# Side chains at the interface of a minibinder and a sulfur carrier protein

The target was the molybdopterin synthase sulfur carrier subunit from Actinomycetes.

Target sequence: MTIDVKLPAALASECGGARHLDVDAPPGATLADVLDQIAAAHPRLGRRLRDEAGKLRRYVNIYIGDDESRRLQGLDTPVDGKDIQILPSIAGG

Starting minibinder: SKYPKTELNKNATEDQRELAKELNILLERVVKKSRKDVIDIMMDVMDFADGAMKKDDLIKSVRKKVKKIRKDADGKTKKMLDKFLKKLEKVARQ

Modelled complex:
């Protein structure tokens, strides 16, 4: 099953300007699995999303469908075929 | 040479932070089917703050989404949406 990952312009610059990425998310795939695929294809974008320990960076909010991932199971959240939106925080600026 | 981003007014950044806070509150109040539209508005604000969207395009896009969300919103949420839009237009035109 292919899901859509939508990016703001600031992150799209790390993957050739693409505002949408298609990611393969079979049953049981977690947010971490999705981010692993993104990092494999776009290492610079991957480093903007997670630190060296593999933790989601504090200023990155990821919505799985309608819900922000930290309100769910974080990186362990099954994506369940839902589309994803990635939003870096303005507050860090 | 320095461009405007390095000399950004602290109030401009605070205004953008306040818009984001209001959108987070709205996200919790809107009906489930409207949540994606609120998240899309968050994305528009981010693109504007980064210089990737012009003010007129921001205002047009957000007005359209607020109008759509407003149709399904309760009275208090409608008031919040109207206040948010006025503040967005003020911030965008500065």
């Amino acid at each position: 099953m292919t899901i859509d990952v939508k990016l703001p312009a600031a992150l799209a610059s790390e993957c050739g300007g693409a505002r949408h990425l298609d990611v393969d998310a079979p049953p049981g795939a977690t947010l971490a699995d999705v981010l692993d695929q993104i990092a494999a294809a776009h290492p610079r974008l991957g480093r903007r999303l997670r630190d060296e320990a593999g933790k989601l960076r504090r200023y990155v909010n990821i919505y799985i469908g309608d819900d922000e991932s930290r309100r769910l199971q974080g990186l362990d959240t099954p994506v369940d075929g839902k589309d994803i939106q990635i939003l870096p925080s303005i507050a860090g600026g | 040479s320095k461009y405007p981003k390095t000399e950004l007014n602290k109030n401009a950044t605070e205004d953008q932070r306040e818009l984001a806070k209001e959108l987070n509150i709205l996200l919790e109040r809107v009906v489930k089917k409207s949540r994606k539209d609120v998240i899309d508005i968050m994305m528009d604000v981010m693109d504007f703050a980064d210089g990737a969207m012009k003010k007129d395009d921001l205002i047009k896009s957000v007005r359209k989404k607020v109008k759509k969300i407003r149709k399904d919103a309760d009275g208090k949420t409608k008031k919040m949406l109207d206040k948010f839009l006025k503040k967005l237009e003020k911030v965008a035109r500065q």

Structures and outcomes were computed rather than measured, with each mutation judged by how a prediction model rated the interface.

## The helices and the target surface around Y63 and L87

The first mutant carried L27Y in helix 1 of the binder, where leucine had rested against target Y63. Predicted binding was much stronger, and this mutant became the running best. Tyrosine kept the Y63 contact and added hydrogen bonds to the backbone of target D66 and E68. Its ring probably preserved the nonpolar packing while its hydroxyl, which leucine lacks, secured the neighbouring target loop.

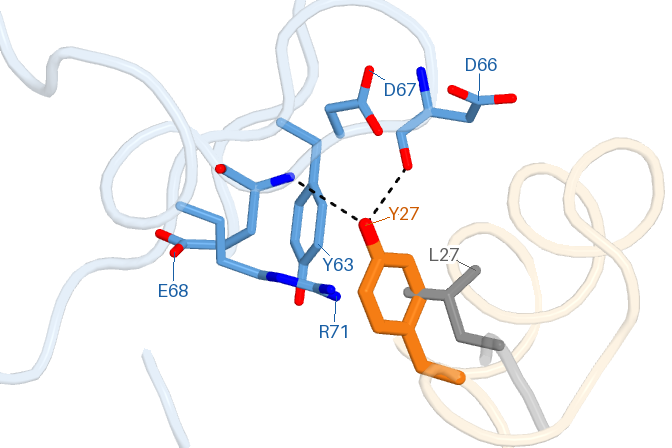
L27Y beside target Y63, D66 and E68, with the old side chain in gray, the new one in orange and target residues in blue. The close-ups each come from a single predicted structure, whose polar contacts are dashed; the text goes by what most predictions agree on, which may be fewer bonds.

N9E+K32N+D50G altered the binder's N-terminal loop and helix 2. N9 had touched target I90 and hydrogen-bonded to its backbone, K32 had formed salt bridges with target D66 and D67, and D50 had grazed target A10. The combination was predicted to be neutral and was not kept. E9 lay against target P88, N32 only brushed target D66, and G50 had no steady partner. New contacts from binder L8 to target A10, and from binder A12 and R17 to target I90, may have offset the lost salt bridges.

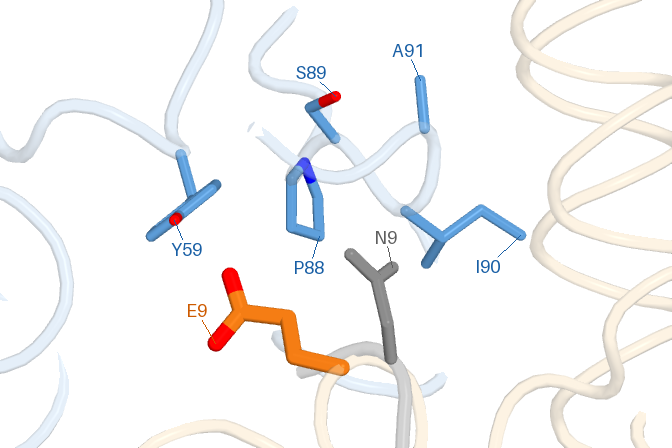
N9E near target Y59, P88 and I90.

In Y3F+R35P+M43V, the loop residue Y3 had made no lasting contact, R35 had sat near the like charge of target R71, and M43 had nestled among target K6, L7, P8 and L87. The mutant ranked far lower, and the model could not place it reliably. Proline may have disrupted helix 2, and valine may have been too short to replace methionine, but this mutant could not separate those effects.

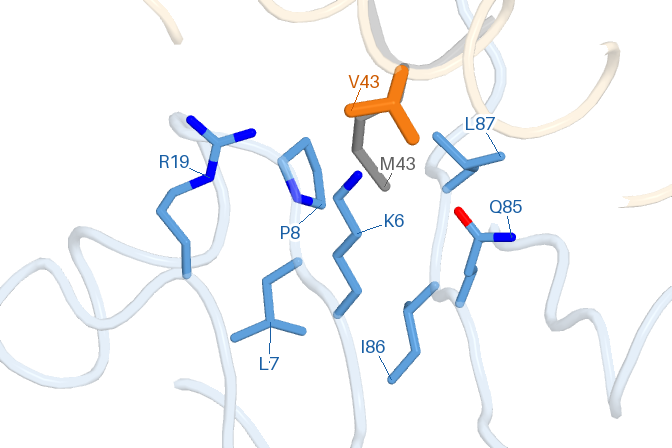
M43V, laid onto the earlier design's pose, with target K6, L7, P8 and L87.

E28V+R35D+M46R changed the charge at each site. E28 had formed a salt bridge with target R71, R35 had lain near that same arginine, and M46 had leaned on target P8, P88 and I90. The predicted effect was strongly negative, with no dependable binding geometry. Losing the salt bridge and pushing a charge into a nonpolar patch were both plausible causes.

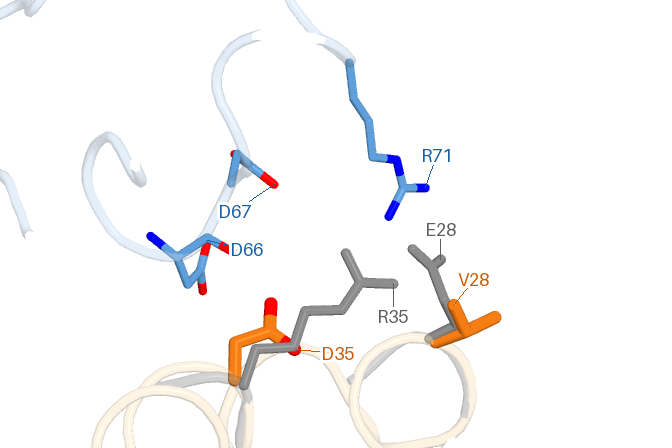
R35D and E28V, superimposed on the earlier pose, near target D66, D67 and R71.

## The N-terminal loop and the rim

Before L8Y+Q16D+K36G, the loop residue L8 had fitted against target Y59 and P88. Q16 had only skimmed target I90, as K36 had target D66 and Q85. These mutations were expected to reduce affinity greatly. The binder shifted, and Y8 retained only the P88 contact. The G36 backbone hydrogen-bonded to target D66, but binder K32 lost its packing and salt bridge there. A bulkier ring at position 8 or a helix-loosening glycine could have been responsible.

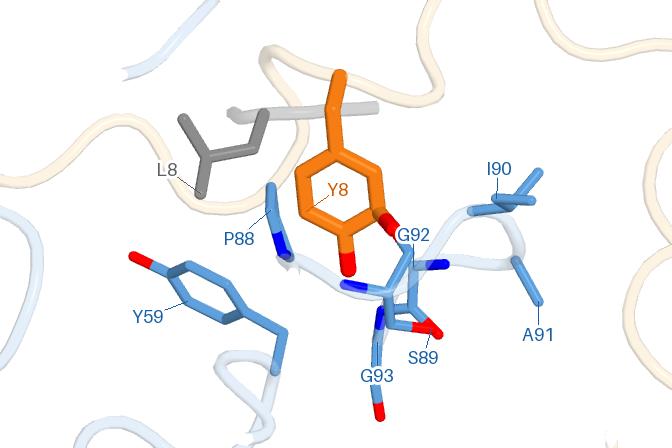
L8Y with target Y59, P88 and I90.

K5L+E28K+R35L replaced a loop lysine with no steady partner, the glutamate paired with target R71, and the arginine near R71. Predicted binding was weaker. In a shifted pose, L5 met target Y63 and bonded through its backbone to target N61, L35 touched target D66, and binder P4 and T6 gained hydrogen bonds. However, K28 found no partner, and binder Y27, K32 and I39 lost interactions with target D66. Those losses, with a positive charge now at position 28, probably outweighed the gains.

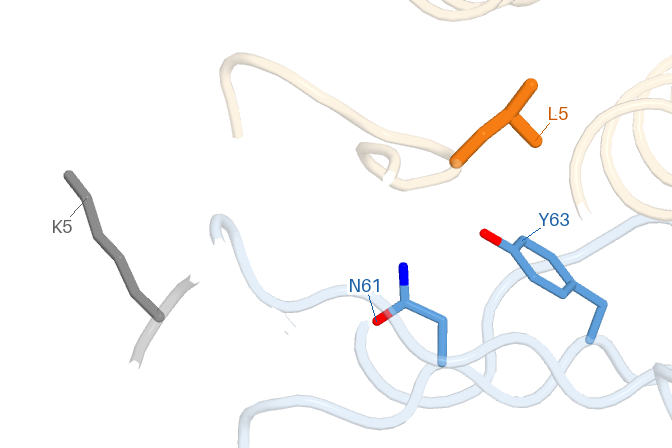
K5L beside target N61 and Y63, with the old binder laid onto the new pose.

## The face of helix 2

K32N+M46W+D47I lay entirely in helix 2. K32 had paired with target D66 and D67, and M46 had contacted target P8, P88 and I90. D47 had made a salt bridge to target R19 and a hydrogen bond to the backbone of target A9. The set was predicted to be highly deleterious, and no credible complex emerged. Isoleucine could supply neither of the aspartate's polar interactions, asparagine lacked the lysine's charge, and tryptophan may have been too large.

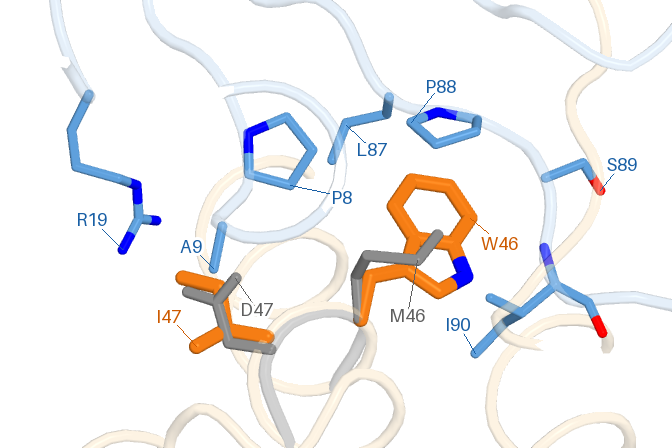
M46W and D47I, placed on the earlier pose, with target P8, A9, R19 and P88.

E28Q+M46I+D47Y revisited the salt bridges to target R71 and R19, along with the methionine lying against target P8, P88 and I90. This mutant ranked far below the running best. The pose moved, with Q28 hydrogen-bonding to target R71 and I46 keeping target P88 and I90 but not P8. Y47 touched target P8 and R19 and bonded to the backbone of target L7. These neutral replacements apparently made poor substitutes for the charge pairs and the flexible methionine.

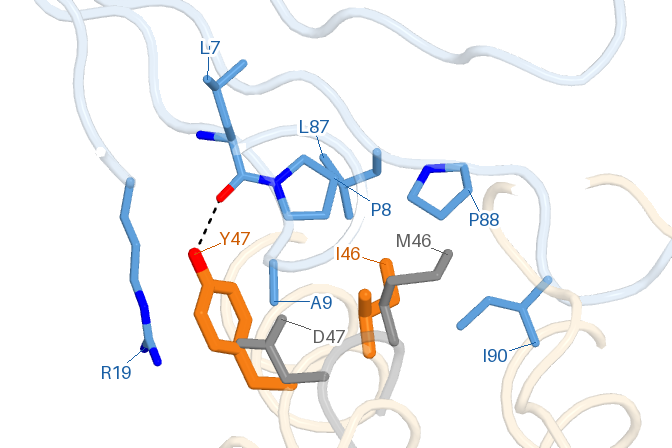
D47Y and M46I among target L7, P8, R19, P88 and I90.

P4Q+M42Q+M43Q put glutamine at a loop site without steady contacts and in place of two methionines. M42 had covered target L87, while M43 had reached target K6, L7, P8 and L87. The predicted effect was negative. Both helix glutamines still touched L87, with Q42 hydrogen-bonding to target Y63 and Q43 to target Q85, but Q43 lost target K6 and L7. Burying an amide costs favorable interactions with water, which the new bonds may not have repaid.

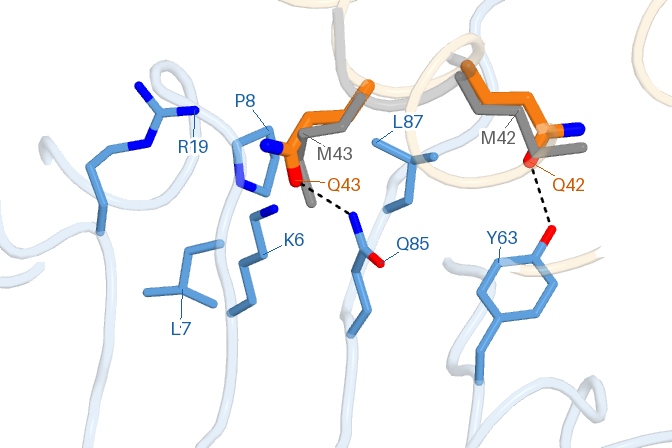
M43Q and M42Q facing target P8, Y63, Q85 and L87.

## The loop and helices around target Y59, I90 and P8

In N9T+K21A+Y27V, N9 had bonded to the backbone of target I90 and K21 had grazed target A91. Y27 had lain against target Y63 while bonding to the backbone of target D66 and E68. The combination was predicted to be beneficial and became the running best. T9 still touched I90, A21 brushed it, and V27 scarcely reached Y63. The binder settled differently, bringing its Y3 against target I90 and its E7 against target Y59 and into a salt bridge with target R48. These loop contacts may have compensated for the tyrosine's hydrogen bonds, so the result did not establish valine as preferable.

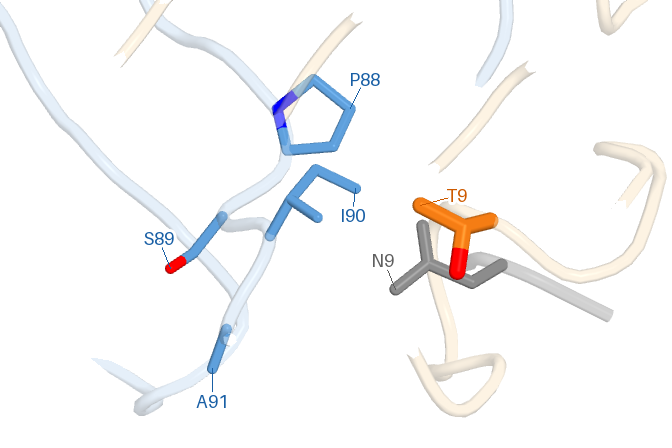
N9T alongside target P88, S89 and I90.

On this new background came E7W+N24L+R35K. E7 had engaged target R48 and Y59, N24 in helix 1 had bonded to the backbone of target I90, and R35 had touched target D66 and paired with D67. Predicted binding was far weaker. The pose changed, placing W7 against target L11 and P88, L24 against target I90, and K35 only loosely by target D66. Binder T6 and L8 lost target Y59, and L8 also lost target L11, suggesting that tryptophan had displaced the loop.

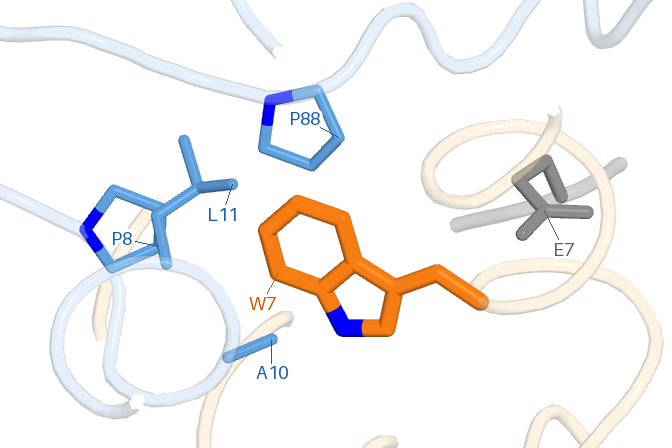
E7W near target L11 and P88, with the old binder superimposed on the new pose.

Y3S+N24S+R35Y removed a ring that had rested on target I90 and G92, shortened the asparagine bonded to the I90 backbone, and replaced the arginine paired with target D67. Affinity was expected to fall sharply, and the model found no convincing arrangement. The serines may have been too small to hold the target's C-terminal tail, although the lost salt bridge could also have mattered.

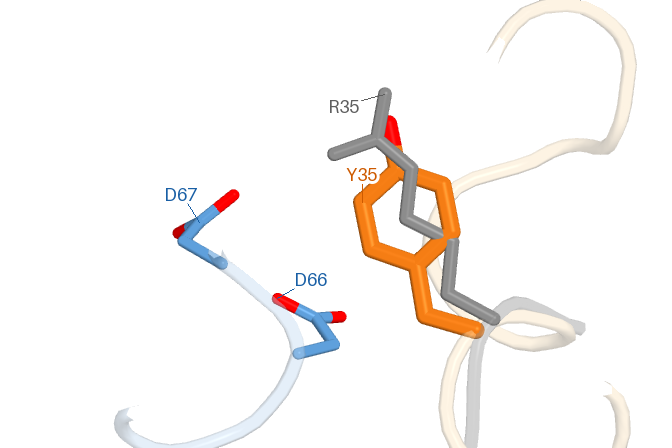
R35Y, overlaid on the earlier pose, beside target D66 and D67.

M43V was then made alone, at the helix 2 position surrounded by target K6, L7, P8 and L87. It was predicted to be severely deleterious, leaving the binder without a reliable placement. Valine is short, branches close to the backbone and is less suited to helices, so it probably could not fill the space that methionine occupied. It might therefore have been enough to explain the earlier Y3F+R35P+M43V result, though the background differed.

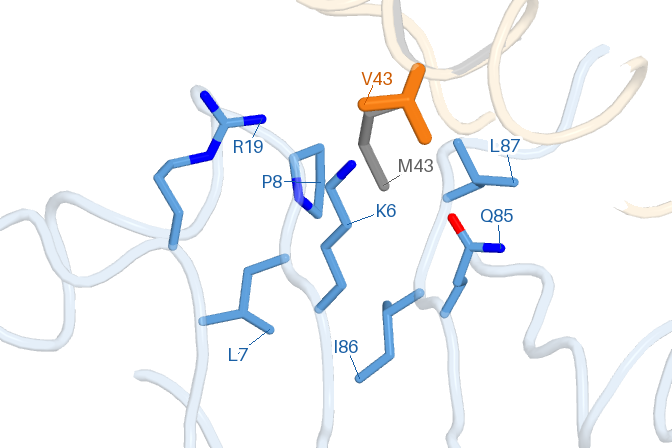
M43V on the earlier design's pose, surrounded by target K6, L7, P8 and L87.

E7Q+D40K+D50N replaced three acidic residues. E7 had paired with target R48 and touched Y59, whereas D40 had only brushed target K6 and Q85, and D50 target A10. The mutant ranked much lower and yielded no trustworthy complex. Glutamine could not preserve the salt bridge, and K40 may have repelled target K6. Position 50 seemed a less likely cause, since D50G had appeared in a neutral mutant.

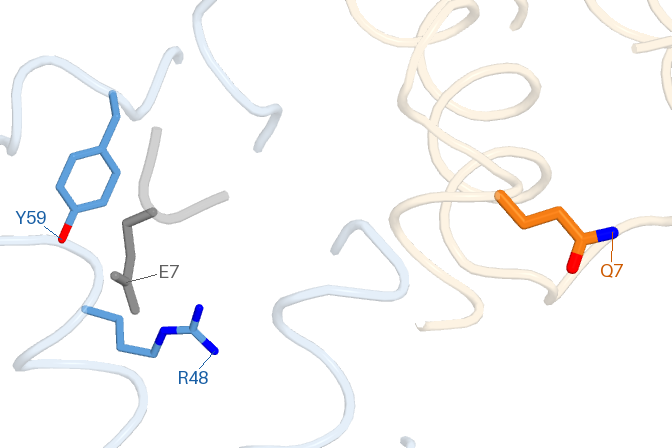
E7Q, mapped onto the earlier pose, with target R48 and Y59.

## The helices from target I90 across to R71

R17K exchanged one positive side chain for another in helix 1, where arginine had made only glancing contact with target I90. The predicted effect was large and negative. Lysine touched I90 just as lightly, so the local contacts did not explain the result. Elsewhere, binder D40 gained a salt bridge to target K6, but binder Y3, E7 and L8 lost their respective contacts with target I90, R48 and Y59, pointing to an indirect effect on the loop.

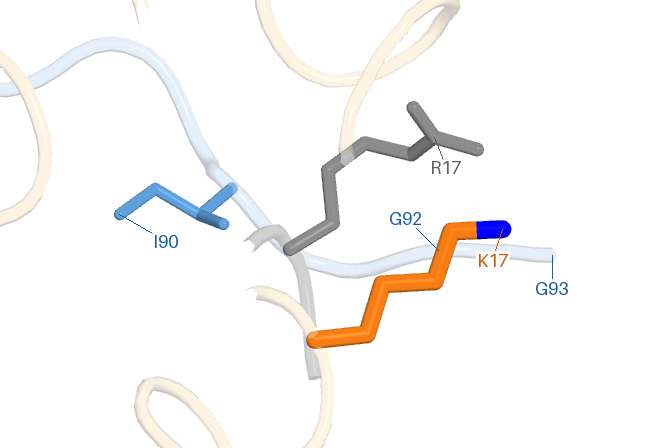
R17K near target I90, G92 and G93.

R17L+V27Y+E28D ran along helix 1. R17 and V27 had lightly touched target I90 and Y63, respectively, while E28 had lain against target R71 in a salt bridge. The mutations were expected to enhance affinity and were carried forward. L17 remained marginal, and D28 kept the salt bridge. Y27 lay against target Y63 and R71 and restored the bonds to the backbone of target D66 and E68. Binder E7 gained a hydrogen bond to target Y59, although binder Y3 and T9 loosened from target I90. Given the L27Y result, tyrosine was a likely contributor, but its share was not isolated.

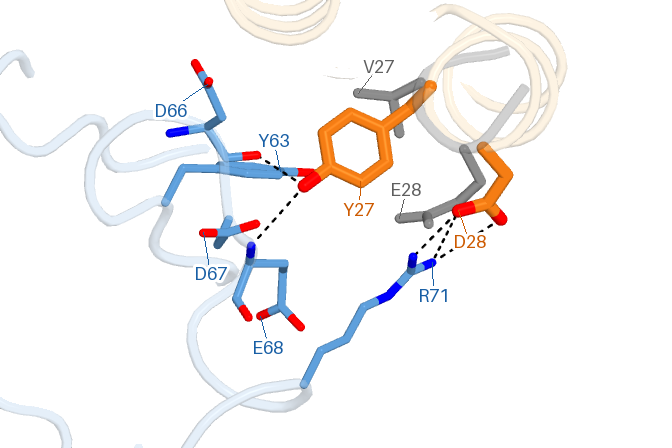
V27Y and E28D beside target Y63, D66, E68 and R71.

In T9K+I39A+M43D, T9 had skimmed target P88, S89 and I90, I39 had sat against target Y63, D66 and Q85, and M43 had occupied its site by target P8 and L87. Predicted binding was much weaker, and the binder's position was uncertain. Alanine probably left a gap, while aspartate brought a charge to a site that had favored a long nonpolar side chain.

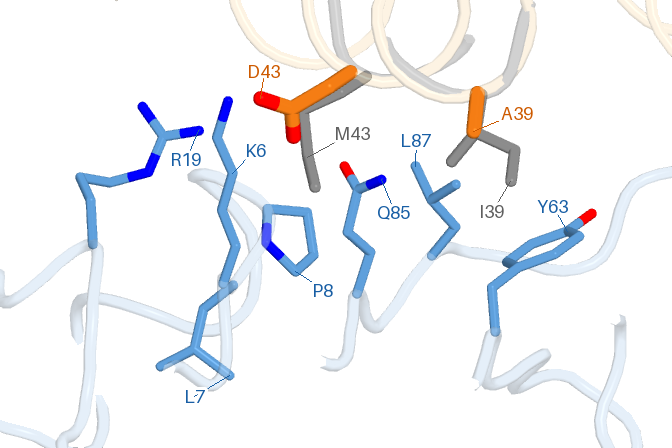
M43D and I39A, laid onto the earlier pose, with target P8, Y63, Q85 and L87.

## The whole interface

The best design overall carried N9T+R17L+K21A+L27Y+E28D relative to the start. It ranked far higher than the starting binder, and its interface was predicted with confidence.

Final sequence: SKYPKTELTKNATEDQLELAAELNILYDRVVKKSRKDVIDIMMDVMDFADGAMKKDDLIKSVRKKVKKIRKDADGKTKKMLDKFLKKLEKVARQ

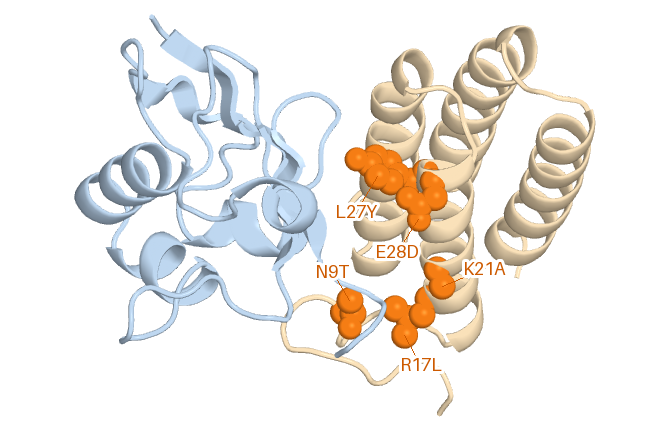
The final complex, with the target in pale blue, the binder in pale orange and side chains that differ from the start as orange spheres.

The predictions favored a nonpolar face on helix 2, with binder I39 against target Y63, M42 against target L87, M43 among target K6, L7, P8 and L87, and M46 against target P88. Single mutations gave the clearest support to the long, flexible methionine at position 43 and to tyrosine at position 27 in helix 1, which combined packing on target Y63 with hydrogen bonds to the target backbone.

Around this core, the predictions favored acidic binder residues facing target arginines: E7 with R48, aspartate or glutamate at position 28 with R71, and D47 with R19. Binder K32 paired with target D67, and binder L8 held the loop against target L11, Y59 and P88. These preferences were less certain because they came from combined mutations.

Lower-ranking mutants argued against short, polar or charged replacements on the nonpolar face, proline within helix 2, large rings at positions 7 and 8, and removal of the acids facing target arginines. Lysine at position 17 was also disfavored, a reminder that even a conservative change at the rim could greatly weaken predicted binding.